Q: The target is a LexA family protein from Hoeflea: METIGKRLATARENAGYRSAREAAETLQWTYSTYASHENGARIPKIHTVRKYARAFGVNASWLMTGEPKDAKEAVPFEPRDRIGAVPVTGEVQAGHWVEEESFSFHDNSYVPMSPDPQYPPDAQMAFLVRGNSMNRVVQDGDYVIAVRTGHSRDAVENDIVVVRRRIGELAETSLKRLRFVDGAWQLFPDSTDPKFQKPVYLGSIENGDSVEIIARVIGSYRPLE

The starting binder is: MRETVAYIRRENGRWVVEVGRRRAGDDDPNRLPPLAVRSFDTREEAERWLRENYSDAEIVEVL

Co-folded model of the target and the binder:
């Protein structure tokens, strides 16, 4: 007789996790709790079974009981009644320094696009592009779609990133192209405008300043009206 | 889980923190860009900022 713990291990392996620890760490579950469910020391409650089933891409009924016999065959595709739109979190504009509370957008401003299914929907955000510091890629009035740092792969050379810089109480949010030049990581505009050619150094900081990569750009949206 | 490290150093009378992935030494050809670099007047301020923003980061002193 196959146990729920054995079905969990099967589902985990088929989902590509080599061990219970790898799965728990990747999915941000408490390892001891998950391991006790997989090894049969404890029986998970129904809401926990549904969480595991969703994470491993299997039918919760199968996980609970072993029926139907194919883990994925009876999983209904449940359309999400509300596929979230990507919220507009603010603007990006090189050279525009504001007090941080001045980054106000209404919470109901959205780009009319569904989130990219590769990334968590609540980690995806849009920024309205102002100015021409990236005009070889995006124009004033475009939106960029980005994934919050820590919720996608690490940024690498040639990625476009959203950068927050601070001096005292002032902050600047801008787009930059990430480059490794002359032994240092540098953040470049990508522009035909001679005002926007000077890089920002990531590994060097002057008195009181900060430089942070807050998101990685994964796409853009250009409204034509 | 990716390993996050906060490299803390003194520079010009200030405390500078560089947050990123662990480096395999000074000549690591796979070195990734920092996620953040910030300066502080005191070490206590730097540590508080790390607790608030990068609580999973291992702190490493740099000479």
């Amino acid at each position: 007789m196959e146990t729920i713990g054995k079905r969990l291990a099967t589902a985990r392996e088929n989902a590509g996790y080599r061990s219970a620890r790898e799965a728990a760490e990747t999915l941000q579950w408490t390892y001891s709790t998950y391991a006790s469910h997989e090894n049969g020391a404890r029986i998970p409650k129904i809401h926990t079974v549904r969480k595991y089933a969703r994470a491993f891409g299997v039918n919760a009924s199968w996980l609970m009981t072993g029926e139907p016999k194919d883990a994925k065959e009876a999983v209904p595709f449940e359309p999400r009644d509300r596929i979230g739109a990507v919220p507009v979190t603010g603007e990006v504009q090189a050279g525009h320094w504001v007090e941080e509370e001045s980054f106000s957008f209404h919470d109901n401003s959205y780009v009319p696009m569904s989130p990219d299914p590769q990334y968590p929907p609540d980690a995806q955000m849009a920024f309205l592009v102002r100015g021409n510091s990236m005009n070889r890629v995006v124009q004033d009035g475009d939106y960029v779609i980005a994934v919050r740092t820590g919720h996608s792969r690490d940024a690498v050379e040639n990625d476009i990133v959203v950068v927050r810089r601070r001096i005292g109480e002032l902050a600047e949010t801008s787009l930059k192209r990430l480059r490794f030049v002359d032994g240092a990581w540098q953040l470049f505009p990508d522009s035909t405008d001679p005002k926007f050619q000077k890089p920002v150094y990531l590994g060097s900081i002057e008195n009181g300043d900060s430089v942070e990569i807050i998101a990685r750009v994964i796409g853009s949206y250009r409204p034509l009206e | 889980m990716r390993e996050t490290v906060a490299y803390i150093r003194r520079e010009n009378g200030r405390w500078v923190v560089e947050v990123g992935r662990r480096r395999a030494g000074d000549d690591d050809p796979n070195r990734l860009p920092p996620l953040a670099v910030r300066s502080f007047d005191t070490r206590e301020e730097a540590e508080r900022w790390l607790r608030e923003n990068y609580s999973d980061a291992e702190i490493v002193e740099v000479l």

A: Every structure and effect on binding described here is computed, not measured.

Q: The binder's Arg21 forms a salt bridge with target Asp154, and its Val37 rests against target Ile205. Is the Arg21Glu, Val37Ile variant a stronger binder?

A: No, it is predicted to be far weaker. Ile37 adds contact with target Leu202, but Glu21 faces Asp154 with a like charge, probably turning attraction into repulsion. The starting design remains the current lead.

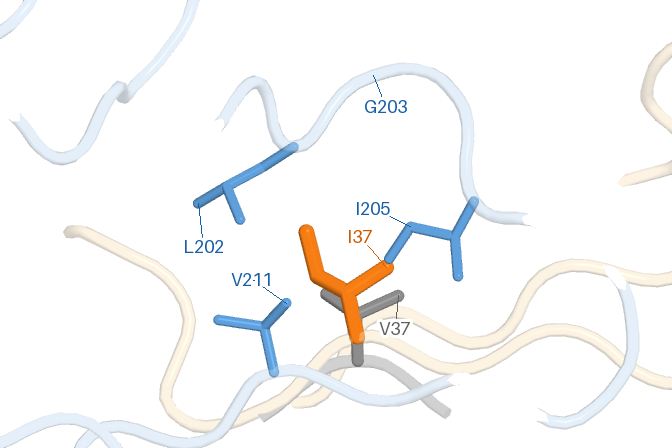
Val37Ile near target Leu202 and Ile205, with the old side chain gray, the new one orange and target residues blue. These views use one predicted model apiece and draw its polar contacts as dashes; the text counts only contacts that most of the models share.

Q: Binder Trp49, in the helix, grazes target Glu212, while loop residue Tyr54 has no steady contact. Do Trp49Arg and Tyr54Glu strengthen or weaken the complex?

A: They strengthen it in the model, and this becomes the current lead. Neither new residue steadily touches the target, but binder Arg38 gains a salt bridge with Glu212, so the benefit may be indirect.

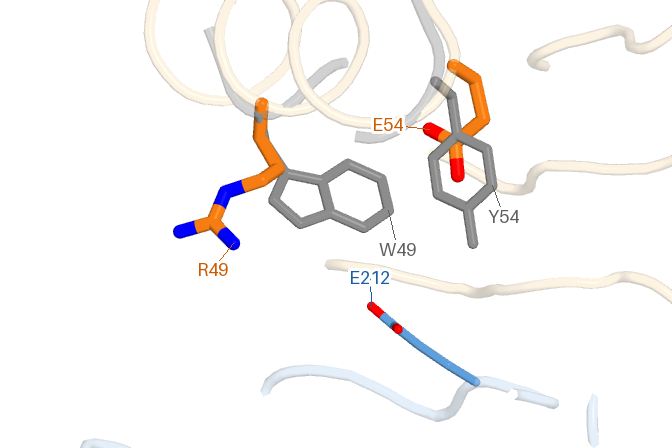
Trp49Arg and Tyr54Glu, with target Glu212.

Q: Would Glu18Arg and Pro33Ile help or hurt? Glu18 brushes target Gly203, and Pro33 lies against target Ala155, Leu178 and Trp185.

A: Neither, really, by prediction, so the lead stays. Arg18 hydrogen-bonds to the Gly203 backbone, while Ile33 trades proline's nonpolar contacts for target Asp154. Gains and losses may cancel.

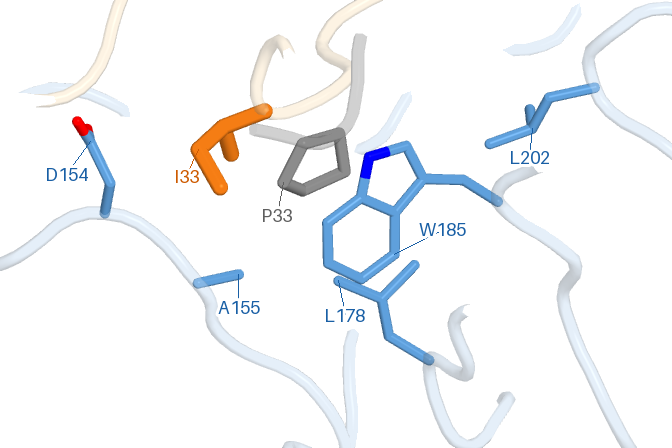
Pro33Ile near target Asp154, Leu178 and Trp185.

Q: Asn30 makes a backbone hydrogen bond to target Trp185, and Arg38 contacts target Ser210 and Glu212. Does the Asn30Pro, Arg38Ile variant bind more strongly?

A: No, predicted binding is weaker. Pro30 loses its contact, and Ile38 keeps Ser210 but cannot form the salt bridge. Either loss could be responsible.

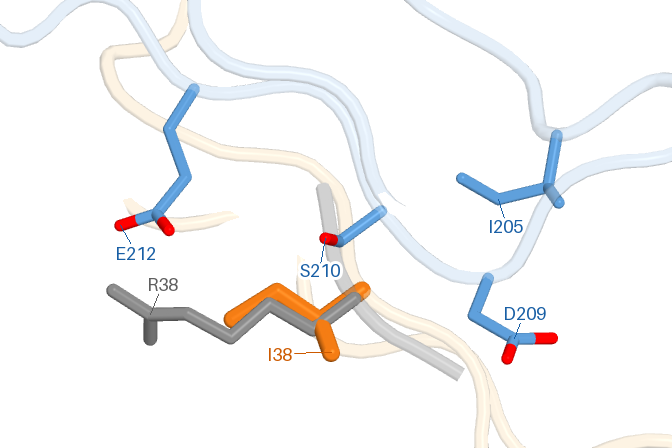
Arg38Ile near target Ser210 and Glu212.

Q: Val16 touches target Ile205, and Leu35 touches Thr149 while pairing with the target's Ile213 backbone. Do Val16Ser, Asn30Arg, Leu35Phe and Arg38Lys strengthen or weaken the complex?

A: They weaken it greatly in the model. Phe35 and Lys38 keep their predecessors' contacts, and Arg30 reaches target Glu157 and Phe180. However, the bond from position 30 to Trp185 and the nonpolar contact at 16 disappear, which may outweigh those additions.

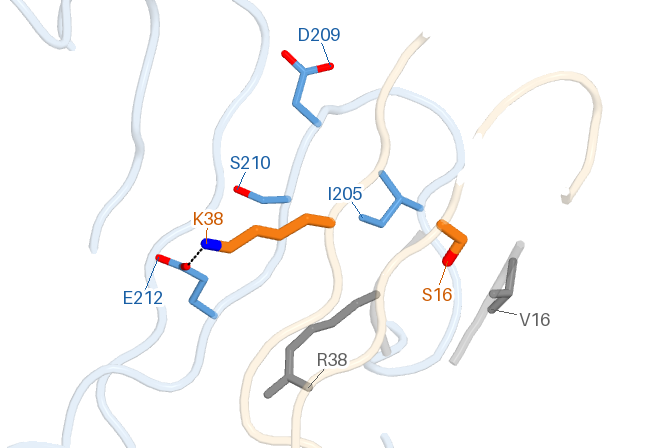
Arg38Lys and Val16Ser, with target Ile205, Ser210 and Glu212.

Q: Would Asp27Glu, Arg38Met, Ser39Gln and Glu54Tyr help or hurt? Asp27 and Glu54 lack steady contacts, Arg38 has its salt bridge, and Ser39 touches target Ile205 and bonds to the Asp209 backbone.

A: They are predicted to help, giving a new lead. Met38 gives up the salt bridge but still lies on target Ser210, and the restored Tyr54 hydrogen-bonds to Glu212. The longer Gln39 reaches the backbone of target Ile205 and Gly208, plausibly securing the end of the binder's strand. Glu27 stays clear.

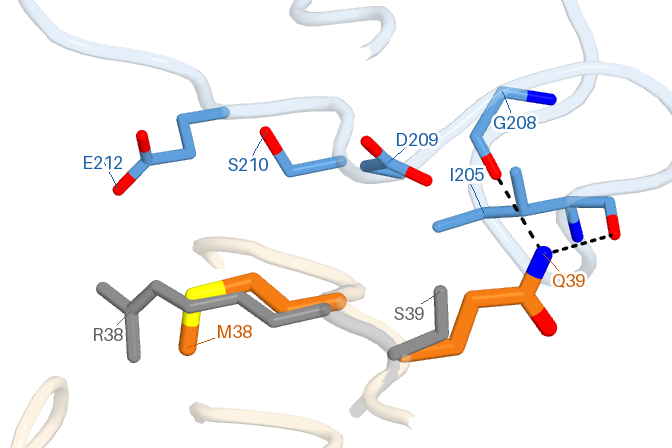
Ser39Gln and Arg38Met near target Ile205, Gly208 and Ser210.

Q: Pro33 now sits against target Leu178 and Trp185, and Met38 against Ser210. Is the Pro33Ile, Met38Arg variant stronger than the current lead?

A: No, it is predicted to be far weaker, with no reliable placement on the target. Ile33 was tolerated earlier alongside Arg18, so its effect may depend on the surrounding sequence.

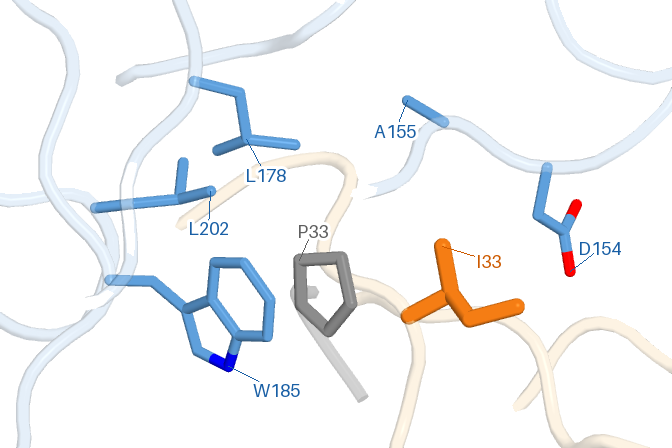
Pro33Ile laid onto the earlier design's pose, near target Leu178 and Trp185.

Q: Do Met38Arg and Gln39Ser strengthen or weaken the complex? Met38 touches target Ser210, and Gln39 bonds to the target's loop backbone.

A: They weaken it sharply in the model. Arg38 regains target Glu212, but binder Tyr54 loses it, and Ser39 does not reach Ile205 or Gly208. This reversal suggests that Met38, Gln39 or both contributed to the earlier gain.

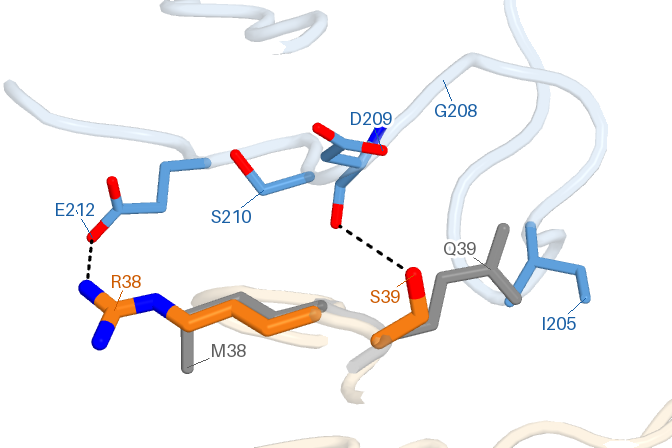
Gln39Ser and Met38Arg near target Gly208, Asp209 and Glu212.

Q: Would Tyr7Phe, Glu18Arg and Leu32Trp help or hurt? Tyr7 and Glu18 have no steady contact in the lead, and Leu32 only skims target Trp185.

A: They help, by prediction, and this becomes the current lead. Phe7 stays clear, and Arg18 grazes target Leu202 and Gly203. The binder shifts: Trp32 and Arg31 make backbone hydrogen bonds to target Trp185, Arg31 meets Phe180, and Arg9 bonds to the Gly203 backbone. Better seating of the binder's loop may explain the gain, although Pro33 leaves Leu178 and Trp185.

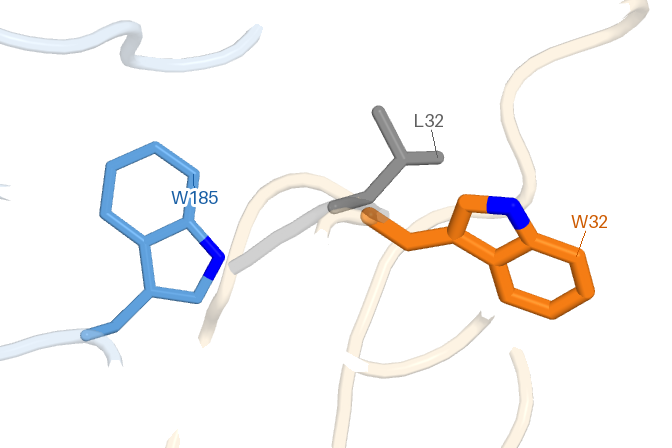
Leu32Trp beside target Trp185.

Q: Arg14 brushes target Asp209, Arg18 brushes Leu202 and Gly203, and Leu35 pairs with Ile213. Is the Arg14Pro, Arg18His, Leu35Phe variant a stronger binder?

A: No, it is expected to be much weaker. His18 meets target Gly203 and Phe35 meets Thr149, but the hydrogen bonds from binder Arg9 and Arg31 vanish. Pro14, now without contact, might distort its strand.

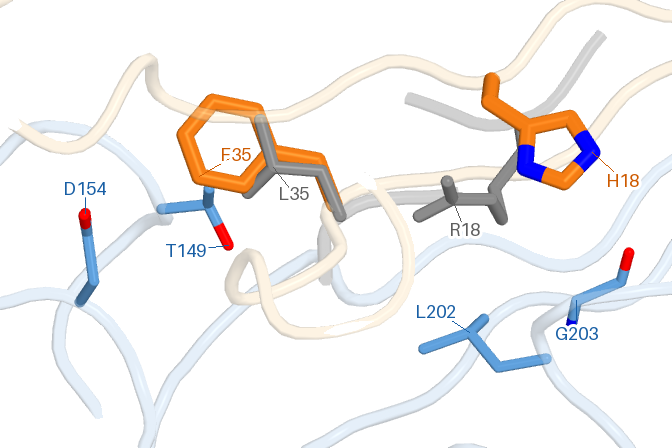
Leu35Phe and Arg18His near target Thr149 and Gly203.

Q: Do Ala36Val, Met38Leu, Gln39Tyr and Asn53Lys strengthen or weaken the complex? Ala36 and, faintly, Asn53 touch target Glu212, Met38 touches Ser210, and Gln39 bonds to Gly208.

A: They weaken it in the model. Val36 keeps its contact, Lys53 has none, and Leu38 only skims the target. Tyr39 spreads across the target loop with new hydrogen bonds, yet binder Arg9 and Arg31 lose theirs. Its bulk may unsettle the fit elsewhere.

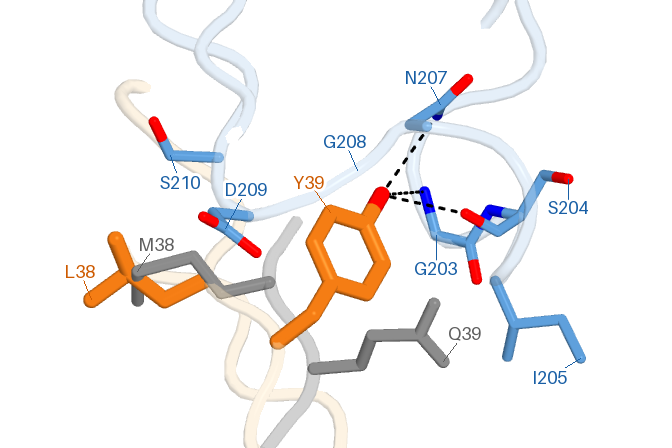
Gln39Tyr and Met38Leu near target Gly203, Ser204, Asn207 and Ser210.

Q: Pro34 nestles against target Leu178, Trp185 and Leu202, while Asn30, Leu35 and Met38 hold Trp185, Ile213 and Ser210, respectively. Would Asn30Ser, Pro34Leu, Leu35Thr and Met38His help or hurt?

A: They are predicted to hurt badly, leaving no dependable pose. Losing a rigid proline on that nonpolar patch is one possible cause, but nothing isolates it.

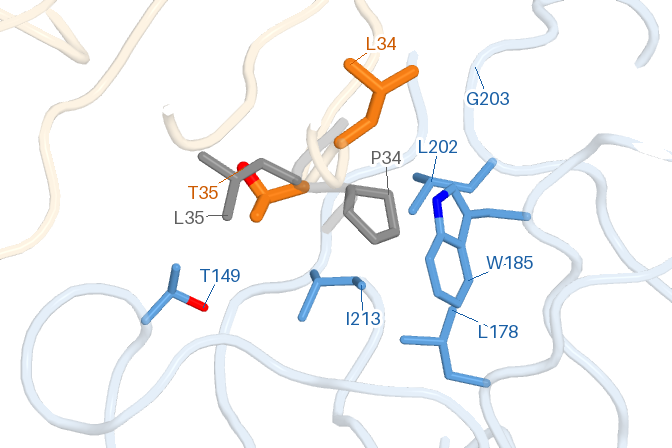
Pro34Leu and Leu35Thr near target Leu178, Trp185 and Ile213.

Q: Is the Arg14Tyr, Arg18Lys, Trp32Tyr, Val37Ile variant stronger? The arginines touch only lightly, Trp32 bonds to target Trp185, and Val37 fits against target Leu202, Ser204, Ile205 and Val211.

A: No, far weaker in the model. Tyr14 is clear of the target, Lys18 bonds to target Gly203, and Tyr32 keeps its backbone bond. Ile37 no longer rests on Leu202 or Val211, and binder Arg9 and Arg31 let go. Isoleucine may be too large here.

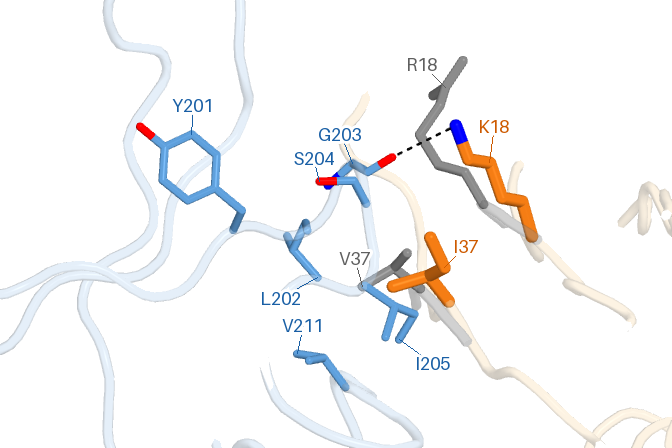
Val37Ile and Arg18Lys near target Leu202, Gly203 and Val211.

Q: Arg31 holds target Phe180 and Trp185, Val37 sits in its largely nonpolar niche, and Gln39 bonds to Gly208. Do Arg31Lys, Val37Thr and Gln39Met strengthen or weaken the complex?

A: They weaken it, by prediction. Lys31 keeps only Phe180, and Met39 loses the Gly208 bond, having no side-chain amide. Thr37 bonds to the target's Leu202 backbone but makes less close contact, suggesting that polarity suits this niche poorly.

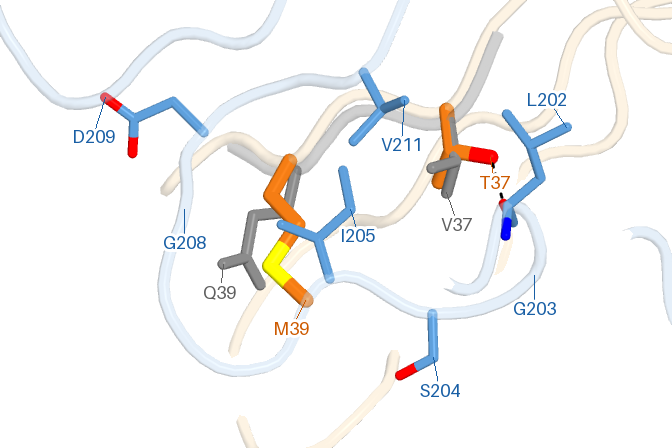
Val37Thr and Gln39Met near target Leu202, Ile205 and Gly208.

Q: Would Trp32Leu and Met38Arg help or hurt? The old residues contact target Trp185 and Ser210, respectively.

A: They are expected to hurt greatly. Leu32 merely brushes Trp185, and binder Pro34 leaves target Leu178, so the loop probably sits less well. Arg38 again reaches target Glu212 without rescuing the variant.

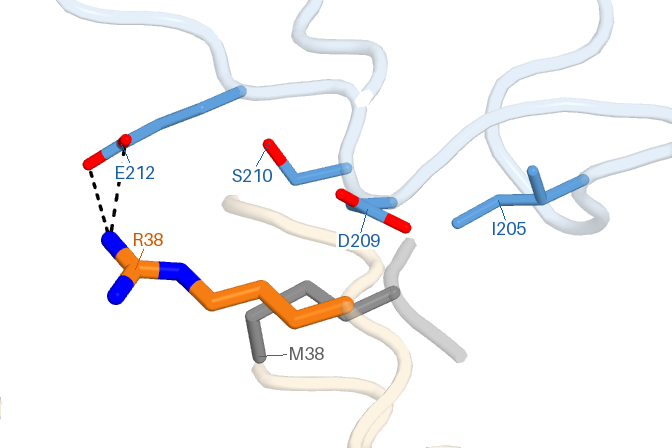
Met38Arg near target Ser210 and Glu212.

Q: Trp32 bonds to target Trp185, and Tyr54 to Glu212. Does the Trp32Tyr, Tyr54Met variant bind more strongly?

A: No, predicted binding is far weaker. Tyr32 keeps its bond and adds target Asp154 and Val156, but the pose shifts and binder Arg9 and Arg31 detach. Met54 touches Glu212 without a hydroxyl to bond with. Either replacement could matter.

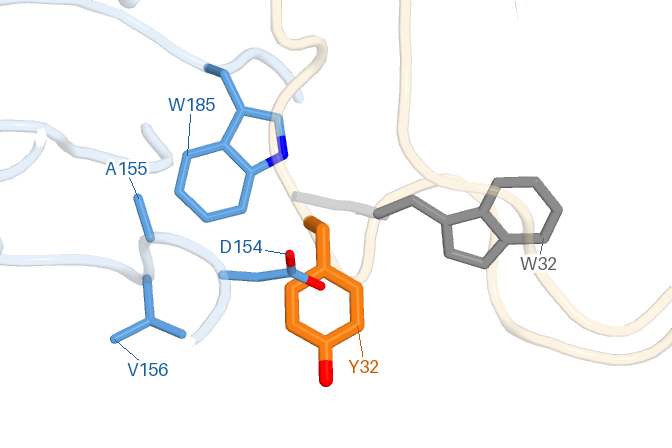
Trp32Tyr near target Asp154, Val156 and Trp185.

Q: Do Asn30Ile, Arg31Tyr and Leu35Ala strengthen or weaken the complex? Asn30 and Arg31 hold target Trp185, and Leu35 pairs with Ile213.

A: They weaken it severely in the model, and no trustworthy pose emerges. The loop may lose its shape, but there are no contacts to confirm that.

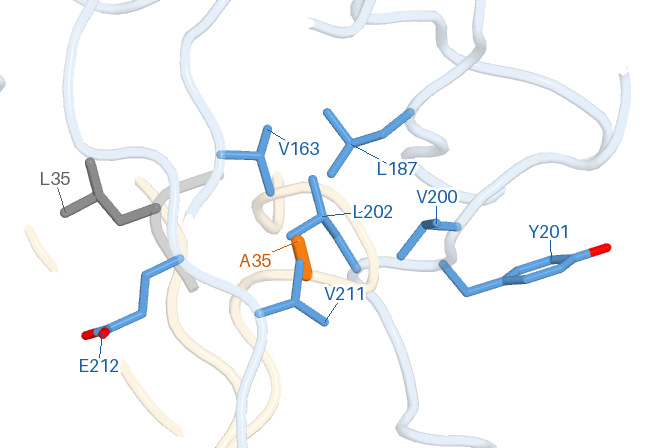
Leu35Ala laid onto the earlier design's pose, near target Leu202, Val211 and Glu212.

Q: Which design is best overall?

A: The current lead, predicted to bind far better than the start. It carries Tyr7Phe, Glu18Arg, Asp27Glu, Leu32Trp, Arg38Met, Ser39Gln and Trp49Arg.

Its sequence is: MRETVAFIRRENGRWVVRVGRRRAGDEDPNRWPPLAVMQFDTREEAERRLRENYSDAEIVEVL

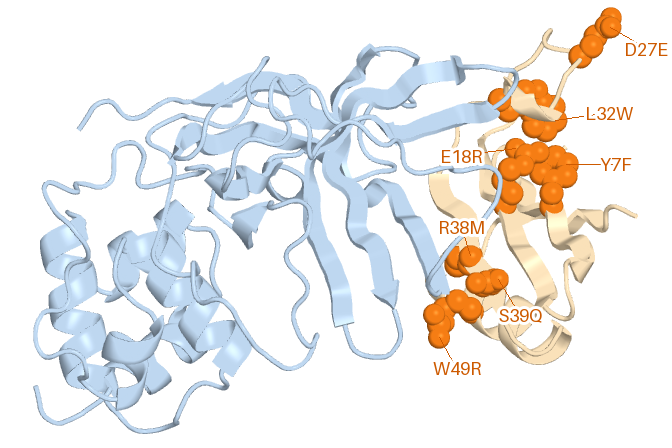
The final complex, with the target pale blue, the binder pale orange and side chains that differ from the start as orange spheres.

Q: What does this target want from a binder?

A: The predictions favor a strand whose positions 35, 37 and 39 pair with the backbone of target Ile213, Val211 and Asp209. They favor compact, nonpolar valine at 37, flexible, uncharged methionine at 38, and glutamine at 39 to reach target Gly208. In the preceding loop, Asn30, Arg31 and Trp32 hold target Trp185 through backbone bonds, while Pro34 covers the nonpolar patch. Around these, binder Arg21 complements target Asp154, Arg9 bonds to Gly203, and Tyr54 to Glu212.

The predictions discourage an acid at 21, a larger or polar residue at 37, restoring arginine at 38, and replacing Leu35 or Trp32. Extra contacts often fail to compensate when the loop's hold loosens. Because replacements always came in groups, each single-position preference remains an inference.